Minibinder variants against a Chloroflexota NIPSNAP domain-containing protein

Target sequence: MTPSTTTPQHTQESPVIHEFRTYDLKPGSIGAYIHRVADVIEERQKLSPLVGYFYTEIGRLNRVLHIWQYDSVEHRNEMRAAAVAGGNWPPKTHELIEHQYSEIFVPATFLPPLEIERKIGPIFEMRAYTLQPQTTPAWMEAWGQKIKERMELSQPVGIWTSELGQLNRWWHMWSYESWEHRTEARKKFAEIGWPPSSGSLPMAQENMLYNAMPFSPVQ

Starting binder, 68 residues: SNMTDWQIYKKANSMAEELFEKGFTQAEAKEKILDYMRNVEKISERDENFLRGVLGDMLAYVDKDAKQ

Here is the predicted structure of the unmutated complex.
Amino acid sequence: MTPSTTTPQHTQESPVIHEFRTYDLKPGSIGAYIHRVADVIEERQKLSPLVGYFYTEIGRLNRVLHIWQYDSVEHRNEMRAAAVAGGNWPPKTHELIEHQYSEIFVPATFLPPLEIERKIGPIFEMRAYTLQPQTTPAWMEAWGQKIKERMELSQPVGIWTSELGQLNRWWHMWSYESWEHRTEARKKFAEIGWPPSSGSLPMAQENMLYNAMPFSPVQ
Amino acid sequence: SNMTDWQIYKKANSMAEELFEKGFTQAEAKEKILDYMRNVEKISERDENFLRGVLGDMLAYVDKDAKQ
């Protein structure tokens, strides 16, 4: 029996994971933070895709969010180890950070493939919901039926469900060209049936508005 | 102009380093960088707004670095 069978190509394509890294910075630190990450980000992006890199405009001030794509947790561990071994990662930002944490999300399966580099901003709104336990499949189905119409109003950076960390998360980030664009898009929600009925209400909802960092692939 | 935000940031940073080596102040460097991007690279109003949002902090940081 040959060890080079075709069996691996018949497995279902595993969903990628997205690691959300959230840092709360000391006040006044965003400029230094951007500069220090800029020094090393191009080398880091050679190892794994950057989905987006943001800092808050409205909401929890002095917060940074960066999102990285990996094939698996093992791949994530290997790439982060390779980055450190390369000598240019992590950036020299430790003195700027008061809190940091990481969570693993999975992109919603109903989204079509999205281009990595997109000029869809400059306004980015993260809407962070906590769903009732065991209701995520119904949300996936309902949103899948209407996502095409919703994307005609503005583009998502992504829609995600939690995998590791706080459970039952339903996070979705949308882009707008202007505040007027956001206002007009939201006036059209009723016309397209947005949001669709999923059969349950979220237990909590928050939003935050983000700016993209200079090196973010979505801008 | 077809510059991405990243290309704008990198060019502005490089210009800042050169201008500070020549002894310009942060205010002078800011004006020269914005004039260059507007008139030579012809960046859009949207891209200029992006640059204005990051330029002040970048200039302060680069200026401090250049004096060491």
């Amino acid at each position: 029996m040959t060890p080079s069978t075709t069996t691996p190509q018949h497995t279902q394509e595993s969903p990628v994971i997205h690691e959300f890294r959230t840092y709360d910075l000391k006040p006044g630190s965003i400029g230094a933070y951007i500069h220090r990450v800029a020094d090393v980000i191009e080398e880091r992006q050679k190892l794994s895709p950057l989905v987006g890199y943001f800092y808050t405009e409205i909401g929890r001030l002095n917060r940074v969010l960066h999102i990285w794509q990996y094939d698996s947790v093992e791949h994530r561990n290997e790439m982060r180890a390779a980055a450190v071994a390369g000598g240019n990662w992590p950036p020299k930002t430790h003195e700027l950070i008061e809190h940091q944490y990481s969570e693993i999300f999975v992109p919603a399966t109903f989204l079509p493939p999205l281009e990595i580099e997109r000029k869809i901003g400059p306004i980015f709104e993260m809407r962070a919901y906590t769903l009732q336990p065991q209701t995520t499949p119904a949300w996936m189905e309902a949103w899948g039926q209407k996502i095409k119409e919703r994307m005609e109003l503005s583009q998502p950076v992504g829609i995600w469900t939690s995998e590791l960390g706080q459970l039952n998360r339903w996070w979705h980030m949308w882009s707008y060209e202007s505040w007027e664009h956001r206002t007009e898009a939201r006036k059209k929600f009723a016309e397209i049936g947005w949001p669709p009925s999923s059969g349950s209400l979220p237990m909590a909802q928050e939003n935050m508005l983000y700016n993209a960092m200079p090196f973010s692939p979505v801008q | 102009s077809n510059m991405t935000d990243w290309q704008i940031y990198k060019k502005a940073n490089s210009m800042a380093e050169e201008l500070f080596e020549k002894g310009f102040t942060q205010a002078e460097a800011k004006e020269k960088i914005l004039d260059y991007m507007r008139n030579v690279e012809k960046i859009s109003e949207r891209d200029e707004n992006f640059l204005r949002g990051v330029l002040g902090d970048m200039l302060a940081y680069v200026d401090k670095d250049a004096k060491q």

The site combines a helical stretch of the target, roughly I30 to E42, with loops carrying K119, P214, F215 and Q219. The binder meets it through D5, W6, Y9 and K10 on helix 1, and R46, D47, F50, D57 and Y61 on helix 3. All structures and outcomes here are model predictions, not experimental measurements. Each trial mutates the working design, meaning the best binder so far.

Trial 1. D5→K/W6→Y scores far below the starting design. Binder D5 originally contacts target Q219, while W6 lies against target A38, I41, E42, P214 and F215 and hydrogen-bonds to E42. The variant has no reliable placement, and the loss cannot be assigned to either mutation.

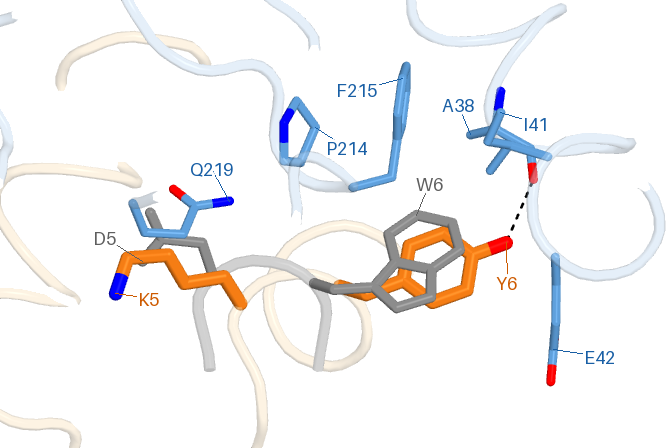
D5→K and W6→Y near target E42, P214, F215 and Q219, with old side chains gray, new ones orange and target residues blue. Only one of the repeated predictions is pictured each time, with dashes for its possible hydrogen bonds; some don't hold up in repeat predictions, and the text doesn't count them.

Trial 2. Y9→L/Y61→R is much less likely to bind, by the model. Binder Y9 rests on target I34 and P214, and Y61 meets target A32 and H35 and hydrogen-bonds to R36. The new pose is uncertain, but losing both rings and bringing positive charge toward target R36 are plausible costs.

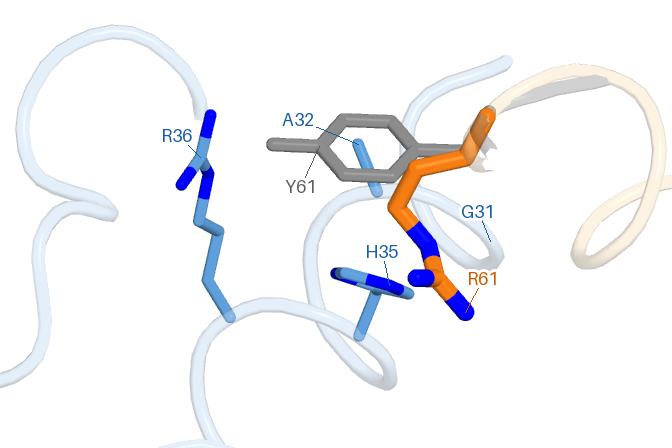
Y61→R, laid onto the earlier pose, beside target G31, A32, H35 and R36.

Trial 3. W6→V/Y61→Q is strongly disfavored by the calculation. Both contacting helices lose an aromatic side chain, and no dependable complex emerges. Valine is short and a poor helix former, while glutamine may not replace a ring against target H35.

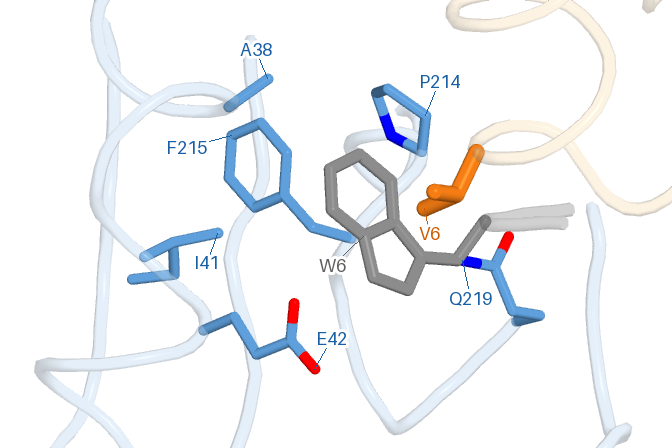
W6→V among target A38, I41, E42, P214 and F215.

Trial 4. With F50→Y, predicted affinity is far lower. Binder F50 sits against target P214, and tyrosine adds only a hydroxyl. That group may be crowded or buried without a partner, though the variant's geometry is too uncertain to tell.

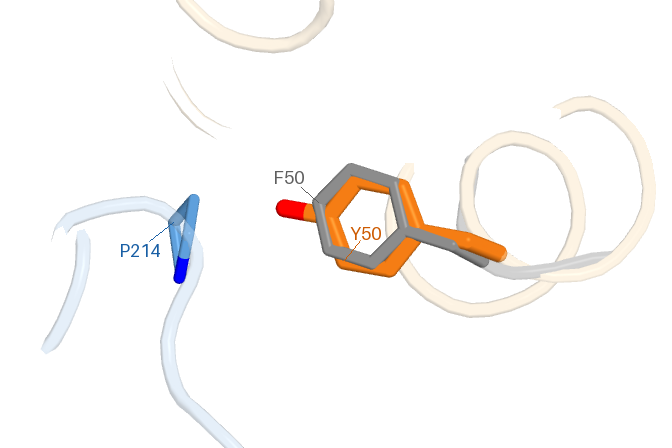
F50→Y next to target P214.

Trial 5. Y9→R/K10→R/R46→Y is predicted to weaken binding greatly. It removes the like-charge pairing of binder R46 with target K119, but also replaces the binder's Y9 ring and alters its salt bridge from K10 to target E42. The model cannot place the variant reliably, and the effects remain entangled.

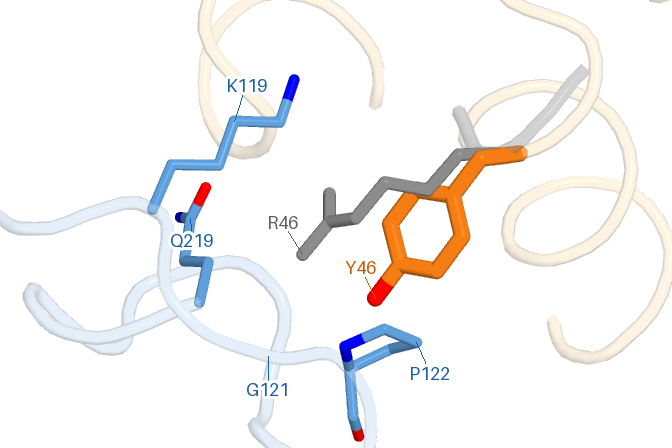
R46→Y, superimposed on the earlier pose, with target K119, G121, P122 and Q219.

Trial 6. W6→K scores below the working design. Lysine could in principle pair with target E42, but no trustworthy pose supports this. A charged side chain probably suits the neighboring target residues I41, P214 and F215 poorly.

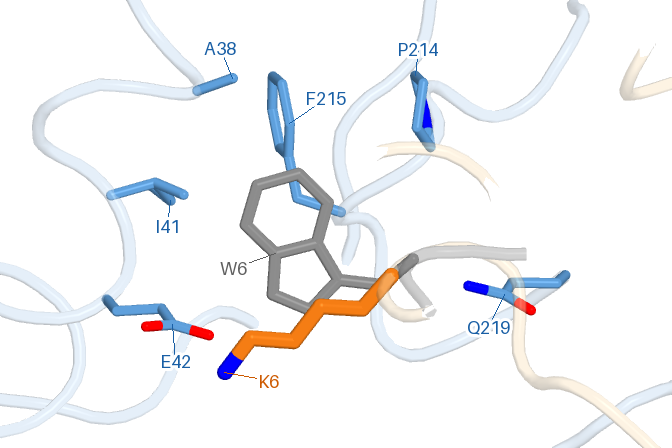
W6→K, laid onto the earlier pose, near target I41, E42, P214 and F215.

Trial 7. D65→L scores far above the working design and is carried forward. On binder helix 3, D65 has no steady target contact, and leucine only grazes target H35. Binder D57 shifts from target G31 to I30, binder Y61 picks up G31, and binder R46 loses its hydrogen bond to the target Q219 backbone. These small changes hardly explain the gain; leucine's greater preference for helices may contribute.

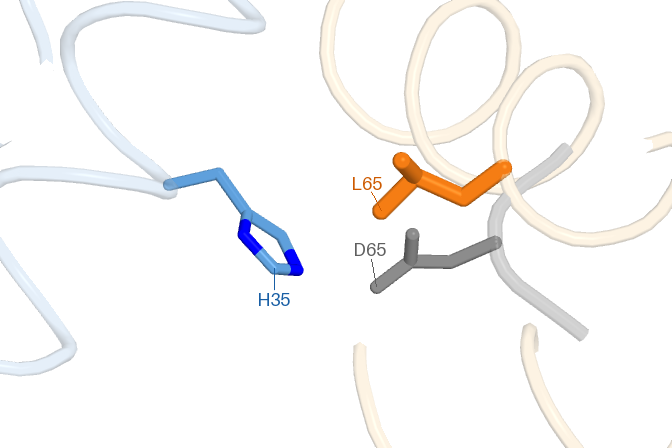
D65→L beside target H35.

Trial 8. The calculation disfavors D47→F/V62→N. Binder residue 47 trades a salt bridge with target K119 for contact with P214, while residue 62 still only brushes target H35. Binder Y9 and F50 gain contacts, but hydrogen bonds from binder W6 to target P214 and binder N13 to target H35 disappear. The added packing apparently does not repay the polar losses.

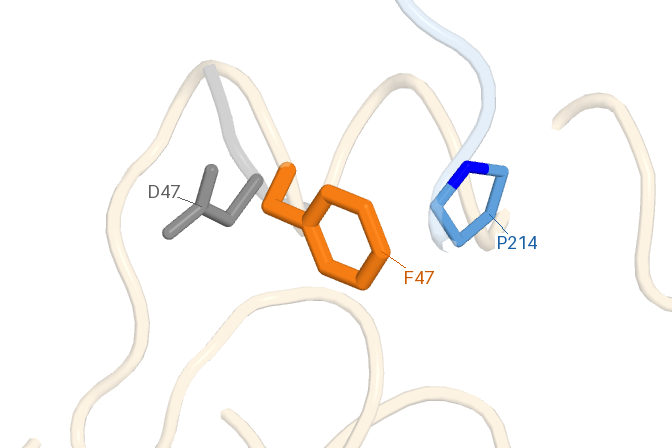
D47→F at target P214, with the old binder laid onto the new pose.

Trial 9. Predicted affinity is much lower for W6→K/R46→K. Binder position 46, close to target K119 in the working design, stays positive, and position 6 again loses its broad nonpolar surface. With the pose unresolved, the latter is only a likely cause.

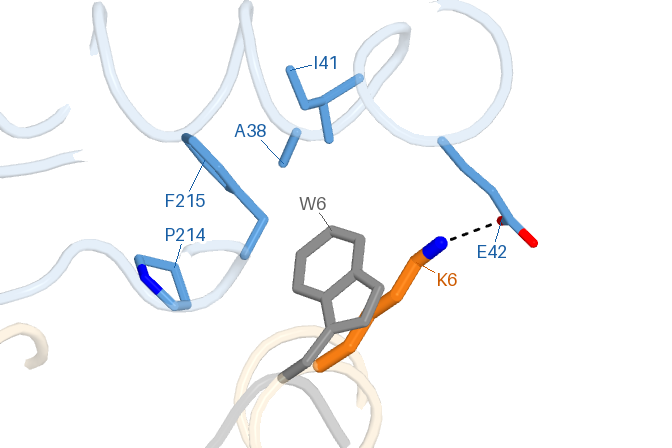
W6→K with target A38, I41, E42, P214 and F215.

Trial 10. K10→R/Y61→F/L65→Y is far less likely to bind, by the model. Phenylalanine lacks the hydroxyl that binder Y61 can offer target R36, arginine reshapes the partner of target E42, and the leucine from trial 7 is gone. No convincing complex shows which matters most.

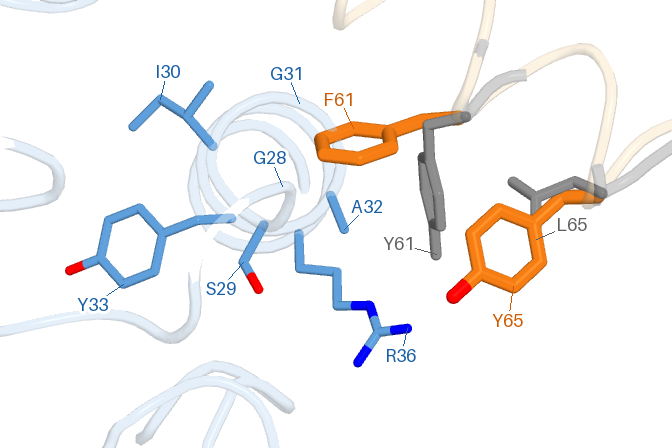
Y61→F and L65→Y, overlaid on the earlier pose, near target G28 through Y33 and R36.

Trial 11. K10→G is predicted to weaken binding sharply, leaving the pose in doubt. Glycine cannot make the salt bridge to target E42, and its flexibility may also loosen binder helix 1.

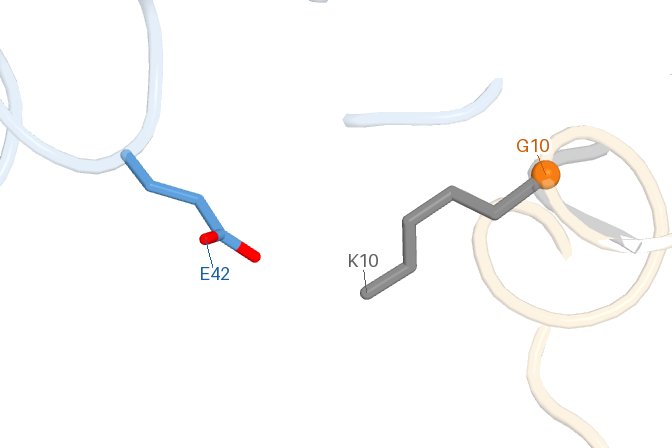
K10→G, laid onto the earlier pose, opposite target E42.

Trial 12. G53→E is heavily disfavored by the calculation. Binder G53, on helix 3, makes only glancing contact with target Y55. Glutamate reaches and hydrogen-bonds to target N211, but approaches target E57, and binder N13 loses its bond to target H35. Charge repulsion and added bulk may outweigh the new bond.

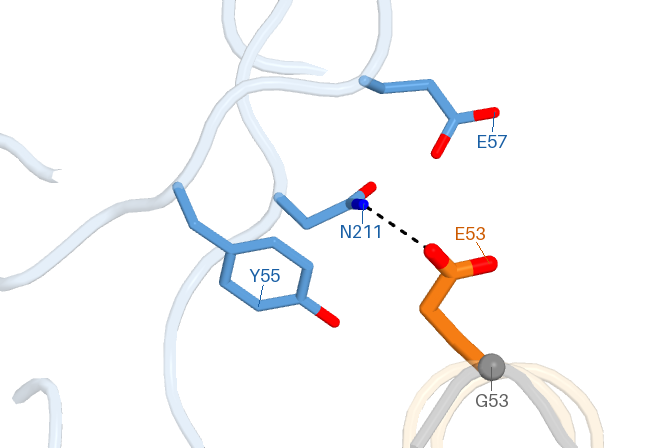
G53→E among target Y55, E57 and N211.

Trial 13. W6→K/V54→M scores far below the working design. Binder V54 only skims target Y55, and where methionine would sit is unclear because the complex is poorly defined. Lysine at position 6 is already unfavorable alone in trial 6, so methionine cannot simply take the blame.

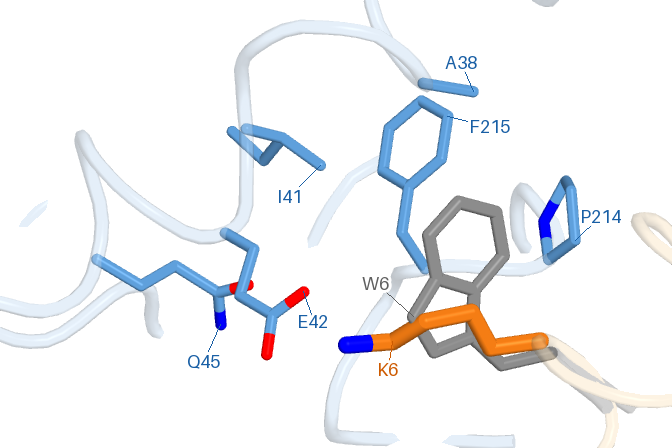
W6→K near target I41, E42, Q45, P214 and F215.

Trial 14. For K10→L, predicted affinity is much lower, and the model settles on no clear pose. Leucine suits a helix yet fares badly as glycine does, suggesting that the missing charge opposite target E42 is the shared problem.

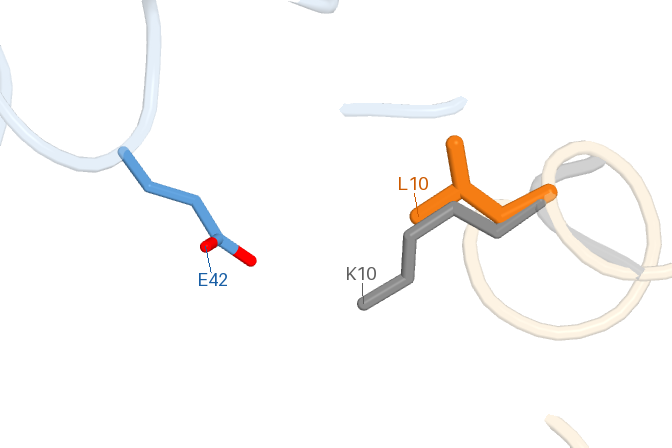
K10→L, superimposed on the earlier pose, beside target E42.

Trial 15. W6→L/N13→R is predicted to strengthen binding and becomes the working design. Leucine gives up contact with target A38 and I41 and the hydrogen bond to E42, but still lies against E42, P214 and F215 and keeps the backbone bond to P214. Binder N13 hydrogen-bonds to target H35; arginine in its place rests on H35, bonds to its backbone and adds a salt bridge to target D39. Binder Y9 also gains contacts with target H35 and A38. The new ion pair may offset the smaller side chain at position 6, but neither mutation is tested alone.

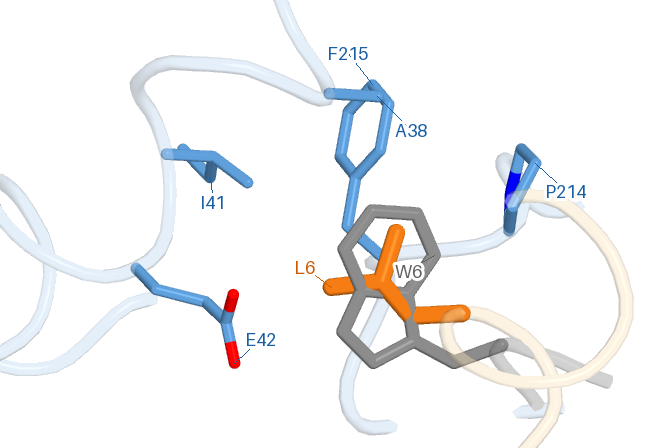
W6→L among target A38, I41, E42, P214 and F215.

Trial 16. D5→H/A27→E/L65→I is favored by the calculation, and all three mutations are kept. Histidine retains aspartate's contacts with target P214 and Q219 and adds a hydrogen bond to Q219. Binder residue 27, on helix 2, has no steady target contact before or after, and I65 brushes target H35 as leucine does. Binder R46 no longer leans on target K119. The added bond or reduced repulsion could explain the gain, though no mutation is isolated.

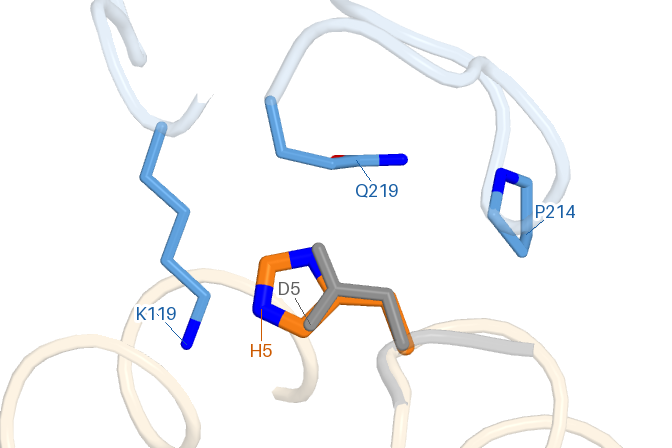
D5→H with target K119, P214 and Q219.

The best design overall comes from trial 16. It carries D5→H/W6→L/N13→R/A27→E/D65→I, scores far above the start and has a confidently predicted interface.

Final sequence: SNMTHLQIYKKARSMAEELFEKGFTQEEAKEKILDYMRNVEKISERDENFLRGVLGDMLAYVDKIAKQ

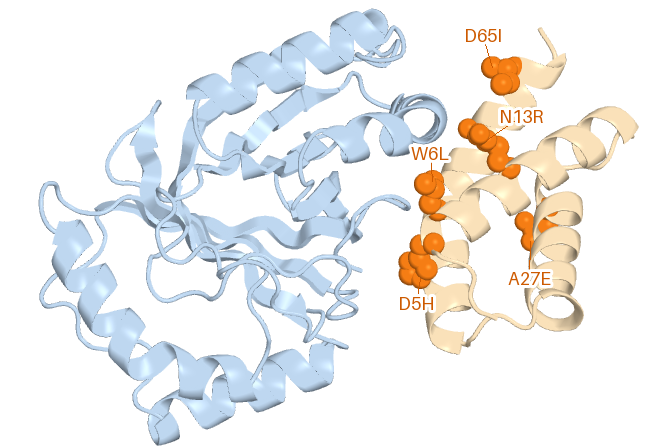
The whole final complex, with the target pale blue, the binder pale orange and side chains that differ from the start as orange spheres.

On binder helix 1, the predictions favor positive side chains facing the target's acids: K10 for target E42 and, with less direct evidence, R13 for target D39. Binder position 6 suits leucine or tryptophan against target F215, whereas variants with lysine, valine or tyrosine there score lower, the last two only tested alongside other mutations. Binder Y9 spans target I34, A38 and P214, and binder H5 offers a hydrogen bond to target Q219.

On helix 3, the predictions favor F50 against target P214, Y61 against target H35 and R36, and leucine or isoleucine over aspartate at binder position 65. They argue against a hydroxyl on binder F50, glutamate at binder position 53 and loss of the charge on binder K10. More tentatively, they favor keeping binder D47 over a phenylalanine there.